Client: The target is TPD1 protein homolog 1-like, from Myrtoideae: MAVFSHRRLVLHGSSSECTNRDISISQSRDSSSSGIPQFIVQIVNTCAAPRCSPSGIHLHCGWFASARVVNPRRFKRLSYDDCLVNGGEALNPSQIVRFTYSNSFMYPLVFKYAKFC

The starting nanobody, numbered sequentially along its chain, is: QVQLVESGGGLVQAGGSLRLSCAASGRTDSIIIYGWFRQAPGKEREFVAAIDWSGGKIYYADSVKGRFTISRDNAKNTVYLQMNSLKPEDTAVYYCAALVSLPDRNGGLIQIVYWGQGTQVTVSS

In silico complex, binder last:
């Protein structure tokens, strides 16, 4: 069995399959903002498999709210802890979904589920 | 605008029960989620329970599942939190919250959270 201490080698099923670990969610504070803090969210499919584009991507978004409009085609609340990414459309390899929101603090956004290949 | 007024807080012995009420007024037709949060001294505000307007879908924090029940009376625009089997760890200021969804001029949605002023719950040993 390969040891997970080395980032180049992962032994969990086929390397051609995409999993939730291939949906990268990152946030950073927009340093150019004044007033209410703004945060930039990027969601990226890092899967190497050329035919696997996860769709119907949902995040745990808790009580997410924004004083600034967030484009619902990019990120949309469906219910309390359920937010839809990219309008449910497939997220192609290396495609970036980016949006900005405004709040007093950074909201945790964590992968919930998606339809994989 | 939405105004939220909590009531029902107080002092209770461990194992006891309290029922919190939150009366909503103003533009209540814009509310899409009601919730209860709590904040103990020196801690961050934490989620307790929420109820969606559309289907009555209900959510609880793991720490309160089986002990707390959220409900609503749509005719009174009131949300309740029934708290049973209270523990000293439940001691906090409890806040009612309403998540409101409003369209902006460009067809997007702004989501604003309105908070009540809070009601103190103290659970003694």

Consultant: All structures and binding outcomes here come from computed models of the complex, not from measurements.

Client: The first round is Tyr34Met, in the binder's CDR1, where the tyrosine only grazes the target's Trp63. How does it fare?

Consultant: It ranks better and becomes the parent, the design that further mutations build on. Methionine also just grazes Trp63, so contacts don't explain the gain.

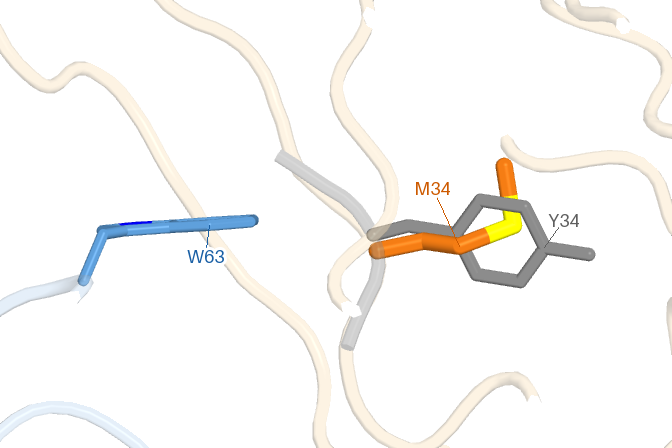
Tyr34Met near the target's Trp63, with the old side chain gray, the new one orange and target residues blue. The close-ups each come from a single predicted structure, whose polar contacts are dashed; only those that persist from model to model count as bonds in the text.

Client: Next is Asp104Gly/Gly107Met in CDR3. Asp104 rests against the target's Val69, while Gly107 has no lasting contact.

Consultant: Computed binding is about level, so the parent stays. Gly104 keeps little of the Val69 contact, and Met107 brushes the target's Pro72. These changes may cancel, or neither may matter much.

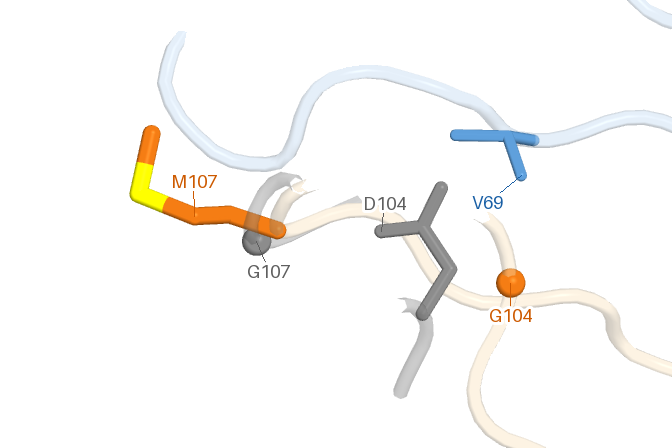
Asp104Gly/Gly107Met with the target's Val69.

Client: What about Gly35Arg/Gly107Glu? Gly35, in CDR1, lightly touches the target's Trp63, and Gly107 has no steady partner.

Consultant: The pair ranks far worse and is dropped. No reliable binding position emerges. A long, charged arginine may not fit beside Trp63, though this round cannot separate the mutations.

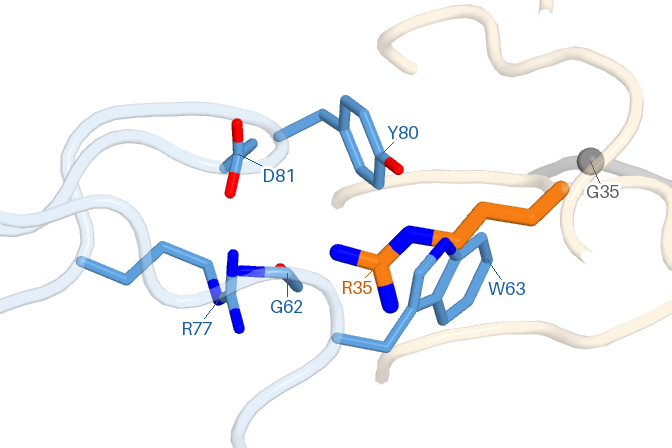
Gly35Arg overlaid on the parent's pose, with the target's Gly62, Trp63, Arg77, Tyr80 and Asp81.

Client: And Leu109Pro/Val113Thr in CDR3? Leu109 skims the target's Val69 and Val70, and Val113 lies against its Trp63.

Consultant: The calculation favors this, and both mutations are kept. Threonine, about valine's size, retains the Trp63 packing and adds a hydrogen bond to it. Pro109 skims Val69, and the binder's Ile112 now meets the target's Ala67. The hydrogen bond is a plausible cause, but proline could also help by stiffening the loop.

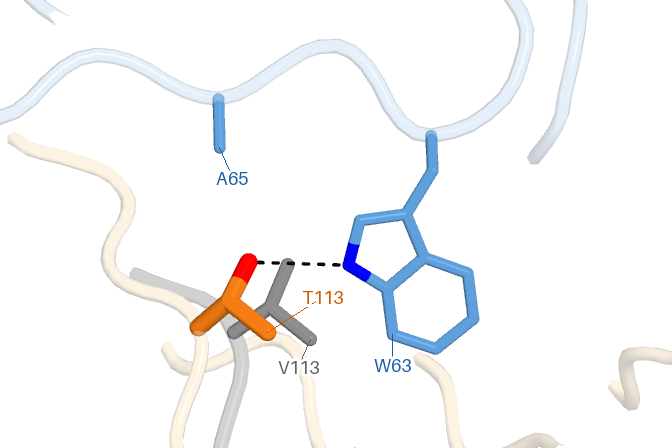
Val113Thr with the target's Trp63 and Ala65.

Client: Then comes Asp52Leu in CDR2. The aspartate contacts the target's Ser79 and hydrogen-bonds to the backbone of its Tyr80.

Consultant: This is expected to be a much weaker binder, with no dependable placement, and the parent stands. Leucine's side chain cannot form hydrogen bonds, so it probably leaves that polar backbone without a partner.

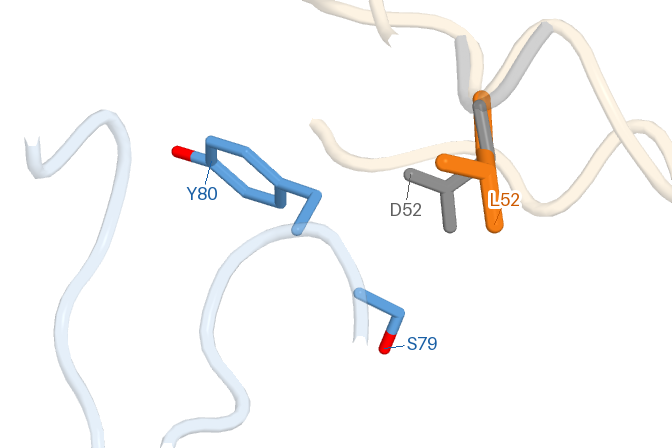
Asp52Leu overlaid on the parent's pose, with the target's Ser79 and Tyr80.

Client: How about Ile33Ala/Pro103Leu? Ile33, in CDR1, touches the target's Trp63, Arg77 and Tyr80. Pro103, in CDR3, makes no steady contact.

Consultant: Computed binding goes up, making this the parent. Ala33 keeps Trp63 and Tyr80 but not Arg77, and Leu103 stays clear of the target. The binder's Ile32 and Asp52 now pack against Tyr80, and its Tyr59 reaches the target's Asp81. Meanwhile its Phe47 leaves Tyr80 and its Leu99 leaves Arg77. The smaller alanine may let Tyr80 settle differently between CDR1 and CDR2, although neither mutation is tried alone.

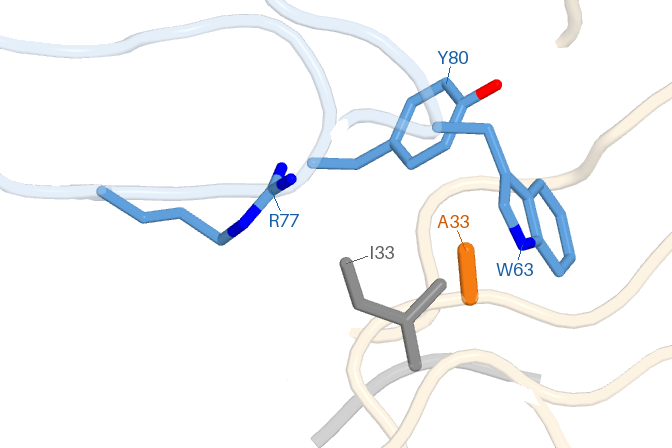
Ile33Ala with the target's Trp63, Arg77 and Tyr80.

Client: Next, Ala97Ile/Pro109Tyr in CDR3. Ala97 sits against the target's Trp63, and Pro109 grazes its Val69 and Val70.

Consultant: The ranking hardly moves, so neither is kept. Ile97 still meets Trp63, and Tyr109 brushes Val69. The binder's Leu99 and Gln111 gain the target's Arg77, Gln111 with a hydrogen bond. However, Ile32 and Leu99 lose Tyr80, and Gln111 loses the target's Ala65. It looks like an even trade.

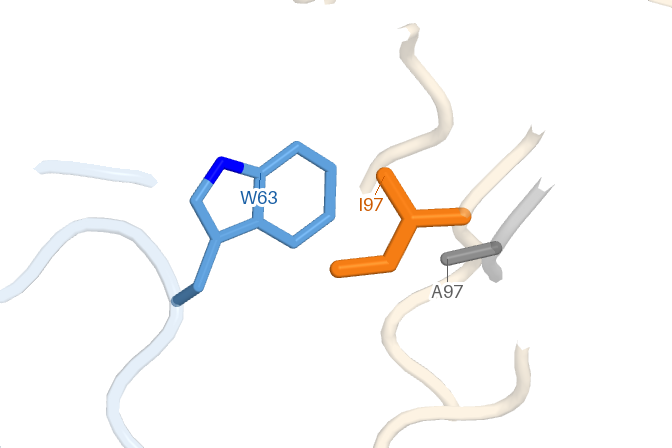
Ala97Ile with the target's Trp63.

Client: What does Gly35Ala do? The glycine has only that light contact with the target's Trp63.

Consultant: It is predicted to bind far more weakly and is discarded. Alanine does pack against Trp63, and the target's Arg77 gains a salt bridge to the binder's Asp52 and contact with its Leu99. But the binder's Ile32, Ala33 and Ala50 all lose Tyr80. One extra methyl group seems enough to shift the fit, and the new contacts apparently cannot make up for that.

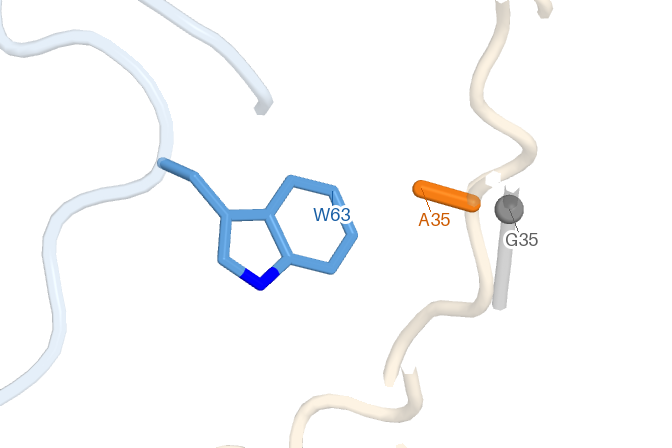
Gly35Ala beside the target's Trp63, with the parent overlaid on the variant's pose.

Client: And Ala50Ile/Asp52Ala in CDR2? Ala50 touches the target's Trp63 and Tyr80, and Asp52 lies against Tyr80.

Consultant: Computed binding falls sharply, and the parent stays. The model finds no convincing arrangement. Isoleucine may crowd the two aromatic rings, while alanine, like leucine earlier, removes the polar group at 52. Either could be responsible.

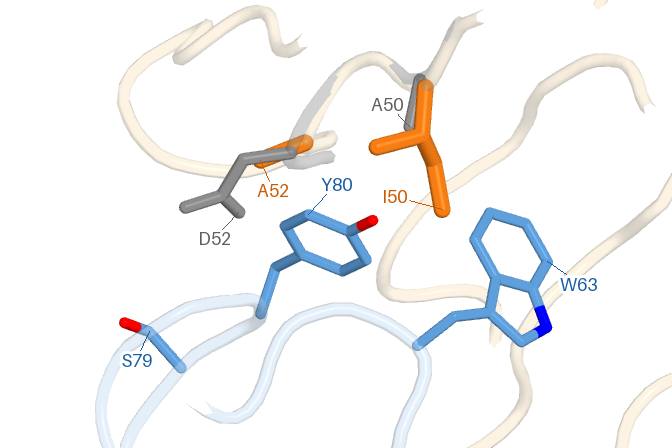
Ala50Ile/Asp52Ala overlaid on the parent's pose, with the target's Trp63, Ser79 and Tyr80.

Client: What about Ala98Leu in CDR3? The alanine makes only marginal contact with the target's Trp63.

Consultant: The calculation strongly disfavors it, so it is set aside. The binder has no well-defined placement. Leucine's bulk may disturb the base of CDR3, where the neighboring Ala97 and Leu99 both meet Trp63.

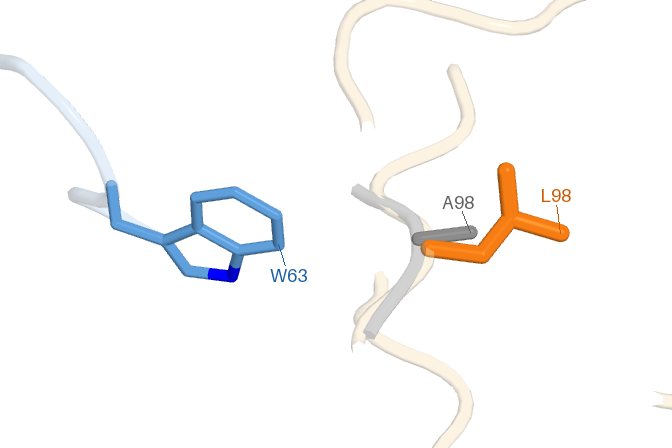
Ala98Leu overlaid on the parent's pose, with the target's Trp63.

Client: Now Ala33Asp/Tyr59Met. Ala33 contacts the target's Trp63 and Tyr80, and Tyr59, in CDR2, contacts its Tyr80 and Asp81.

Consultant: This ranks far below the parent and is dropped, with the complex left uncertain. Aspartate would put a charge where nonpolar side chains have met two aromatic rings, and methionine removes a flat ring from beside Tyr80. Both could be costly.

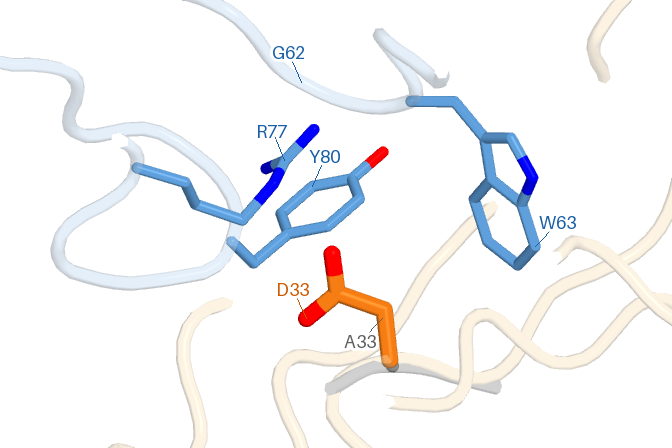
Ala33Asp overlaid on the parent's pose, with the target's Gly62, Trp63, Arg77 and Tyr80.

Client: How does Ala50Ile/Leu99Thr fare? Both binder residues lie against the target's Trp63 and Tyr80.

Consultant: A much weaker binder is expected, so the parent holds. No trustworthy pose appears. Threonine is shorter and more polar than leucine and may not span both rings. Ala50Ile now features in two large setbacks, which suggests crowding, but it is never isolated.

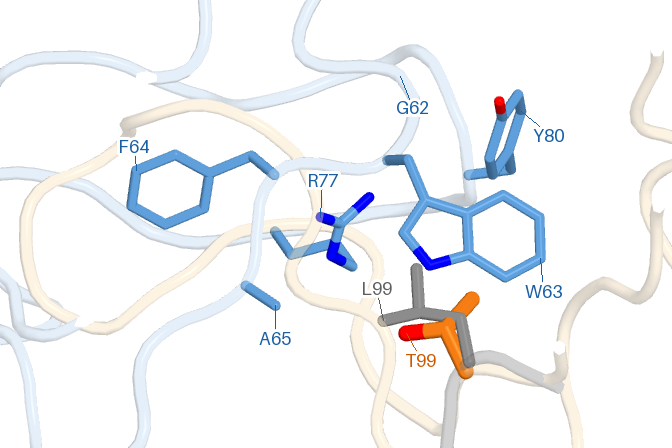
Leu99Thr overlaid on the parent's pose, with target residues including Trp63, Arg77 and Tyr80.

Client: And Gly35Arg by itself, replacing the glycine that grazes the target's Trp63?

Consultant: It ranks far worse, lacks a settled pose and is not kept. Arginine alone is therefore enough for a large predicted loss. Since alanine also does badly here, lack of room is a likelier explanation than charge.

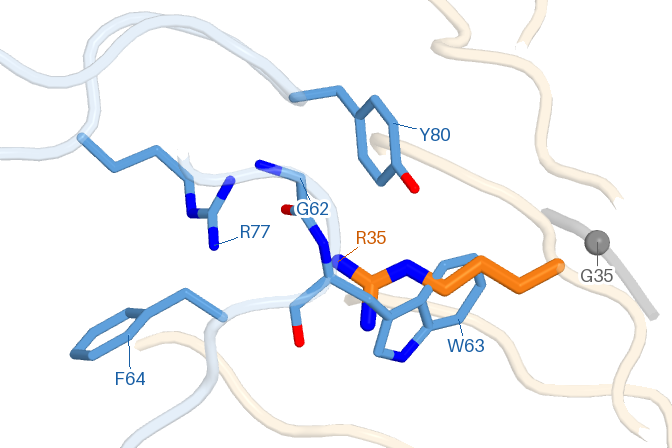
Gly35Arg overlaid on the parent's pose, with target residues including Trp63, Arg77 and Tyr80.

Client: Next is Ile32Pro/Tyr59Lys. Ile32, in CDR1, rests on the target's Arg77 and Tyr80, and Tyr59 on its Tyr80 and Asp81.

Consultant: Computed binding drops steeply, leaving the parent in place. The binder cannot be positioned with confidence. Proline may distort CDR1, and lysine, though it could in principle pair with Asp81, has no ring to offer Tyr80. Their separate effects are unknown.

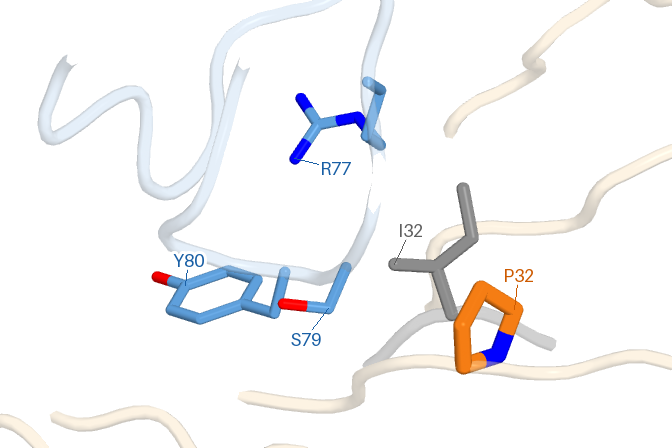
Ile32Pro overlaid on the parent's pose, with the target's Arg77, Ser79 and Tyr80.

Client: What about Gly35Arg/Ile112Gln? Gly35 skims the target's Trp63, and Ile112, in CDR3, touches its Ala67.

Consultant: It is heavily disfavored by the calculation and discarded, again without a credible pose. Gly35Arg does that unaided, so this says little about glutamine at 112.

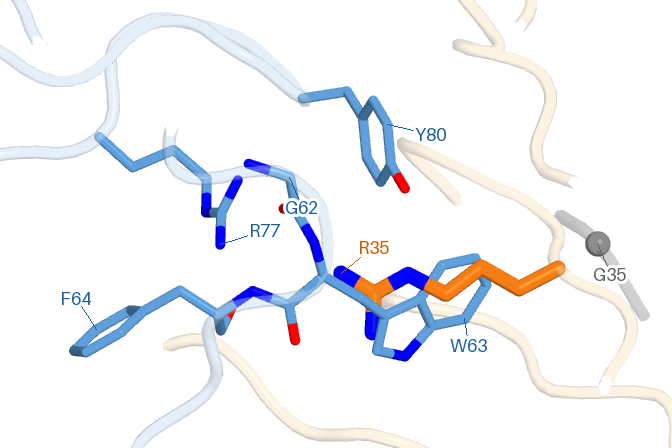
Gly35Arg overlaid on the parent's pose, with target residues including Gly62, Trp63 and Phe64.

Client: And Ser101Glu/Ile112Lys in CDR3? Ser101 has no lasting target contact, while Ile112 meets the target's Ala67.

Consultant: This is predicted to bind more tightly and becomes the parent. Neither new residue contacts the target steadily, so the Ala67 contact at 112 appears dispensable. The binder's Gln111 gains another hydrogen bond to the backbone of the target's Ser66. The charged side chains may favor a loop shape that allows this, but neither can be credited alone.

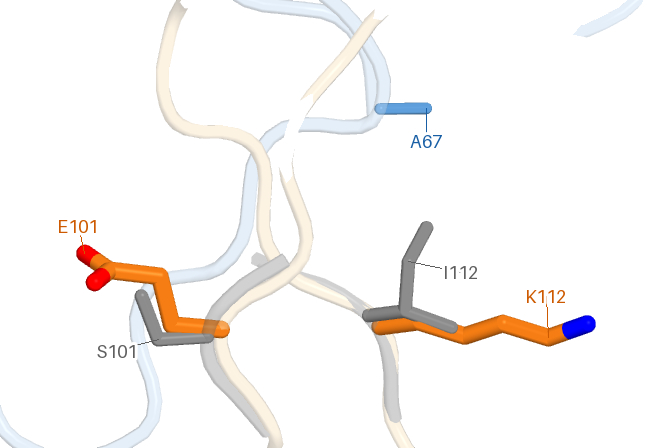
Ser101Glu/Ile112Lys with the target's Ala67.

Client: Which design is best overall?

Consultant: That one, which carries Ile33Ala/Tyr34Met/Ser101Glu/Pro103Leu/Leu109Pro/Ile112Lys/Val113Thr. It ranks far better than the start, and its modeled interface is confident. Its sequence is: QVQLVESGGGLVQAGGSLRLSCAASGRTDSIIAMGWFRQAPGKEREFVAAIDWSGGKIYYADSVKGRFTISRDNAKNTVYLQMNSLKPEDTAVYYCAALVELLDRNGGPIQKTYWGQGTQVTVSS

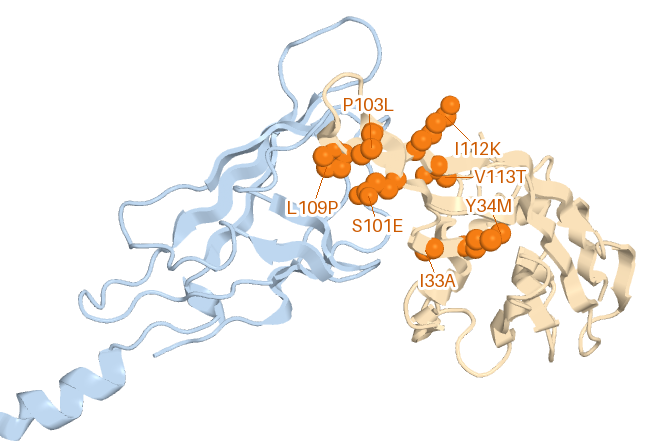
The whole final complex, with the target pale blue, the binder pale orange and side chains that differ from the start as orange spheres.

Client: So what does this target want from a binder?

Consultant: The predictions favor a close, largely nonpolar fit around two of its loop residues, Trp63 and Tyr80. The binder's small Ala33 and Ala50 and its larger Leu99 touch both. Framework Phe37, Ala97 and Thr113 also meet Trp63, with threonine supplying a hydrogen bond. Ile32, the polar Asp52 and the aromatic Tyr59 surround Tyr80.

Along the target's stretch from Ala65 to Val69, the favored design uses Gln111 to hydrogen-bond with the Ser66 backbone, while Ile110 and Asp104 provide packing. Charge is accommodated at binder positions 101 and 112, which make no steady contact.

The clearest things the predictions disfavor are replacing Gly35, even with alanine, and putting leucine at 52 or 98. Bulk at 50, charge at 33, proline at 32, a shorter polar residue at 99 and loss of the ring at 59 are also suspect, though seen only in paired mutations. Extra contacts with the target's Arg77 bring no predicted gain when they come at the expense of Tyr80.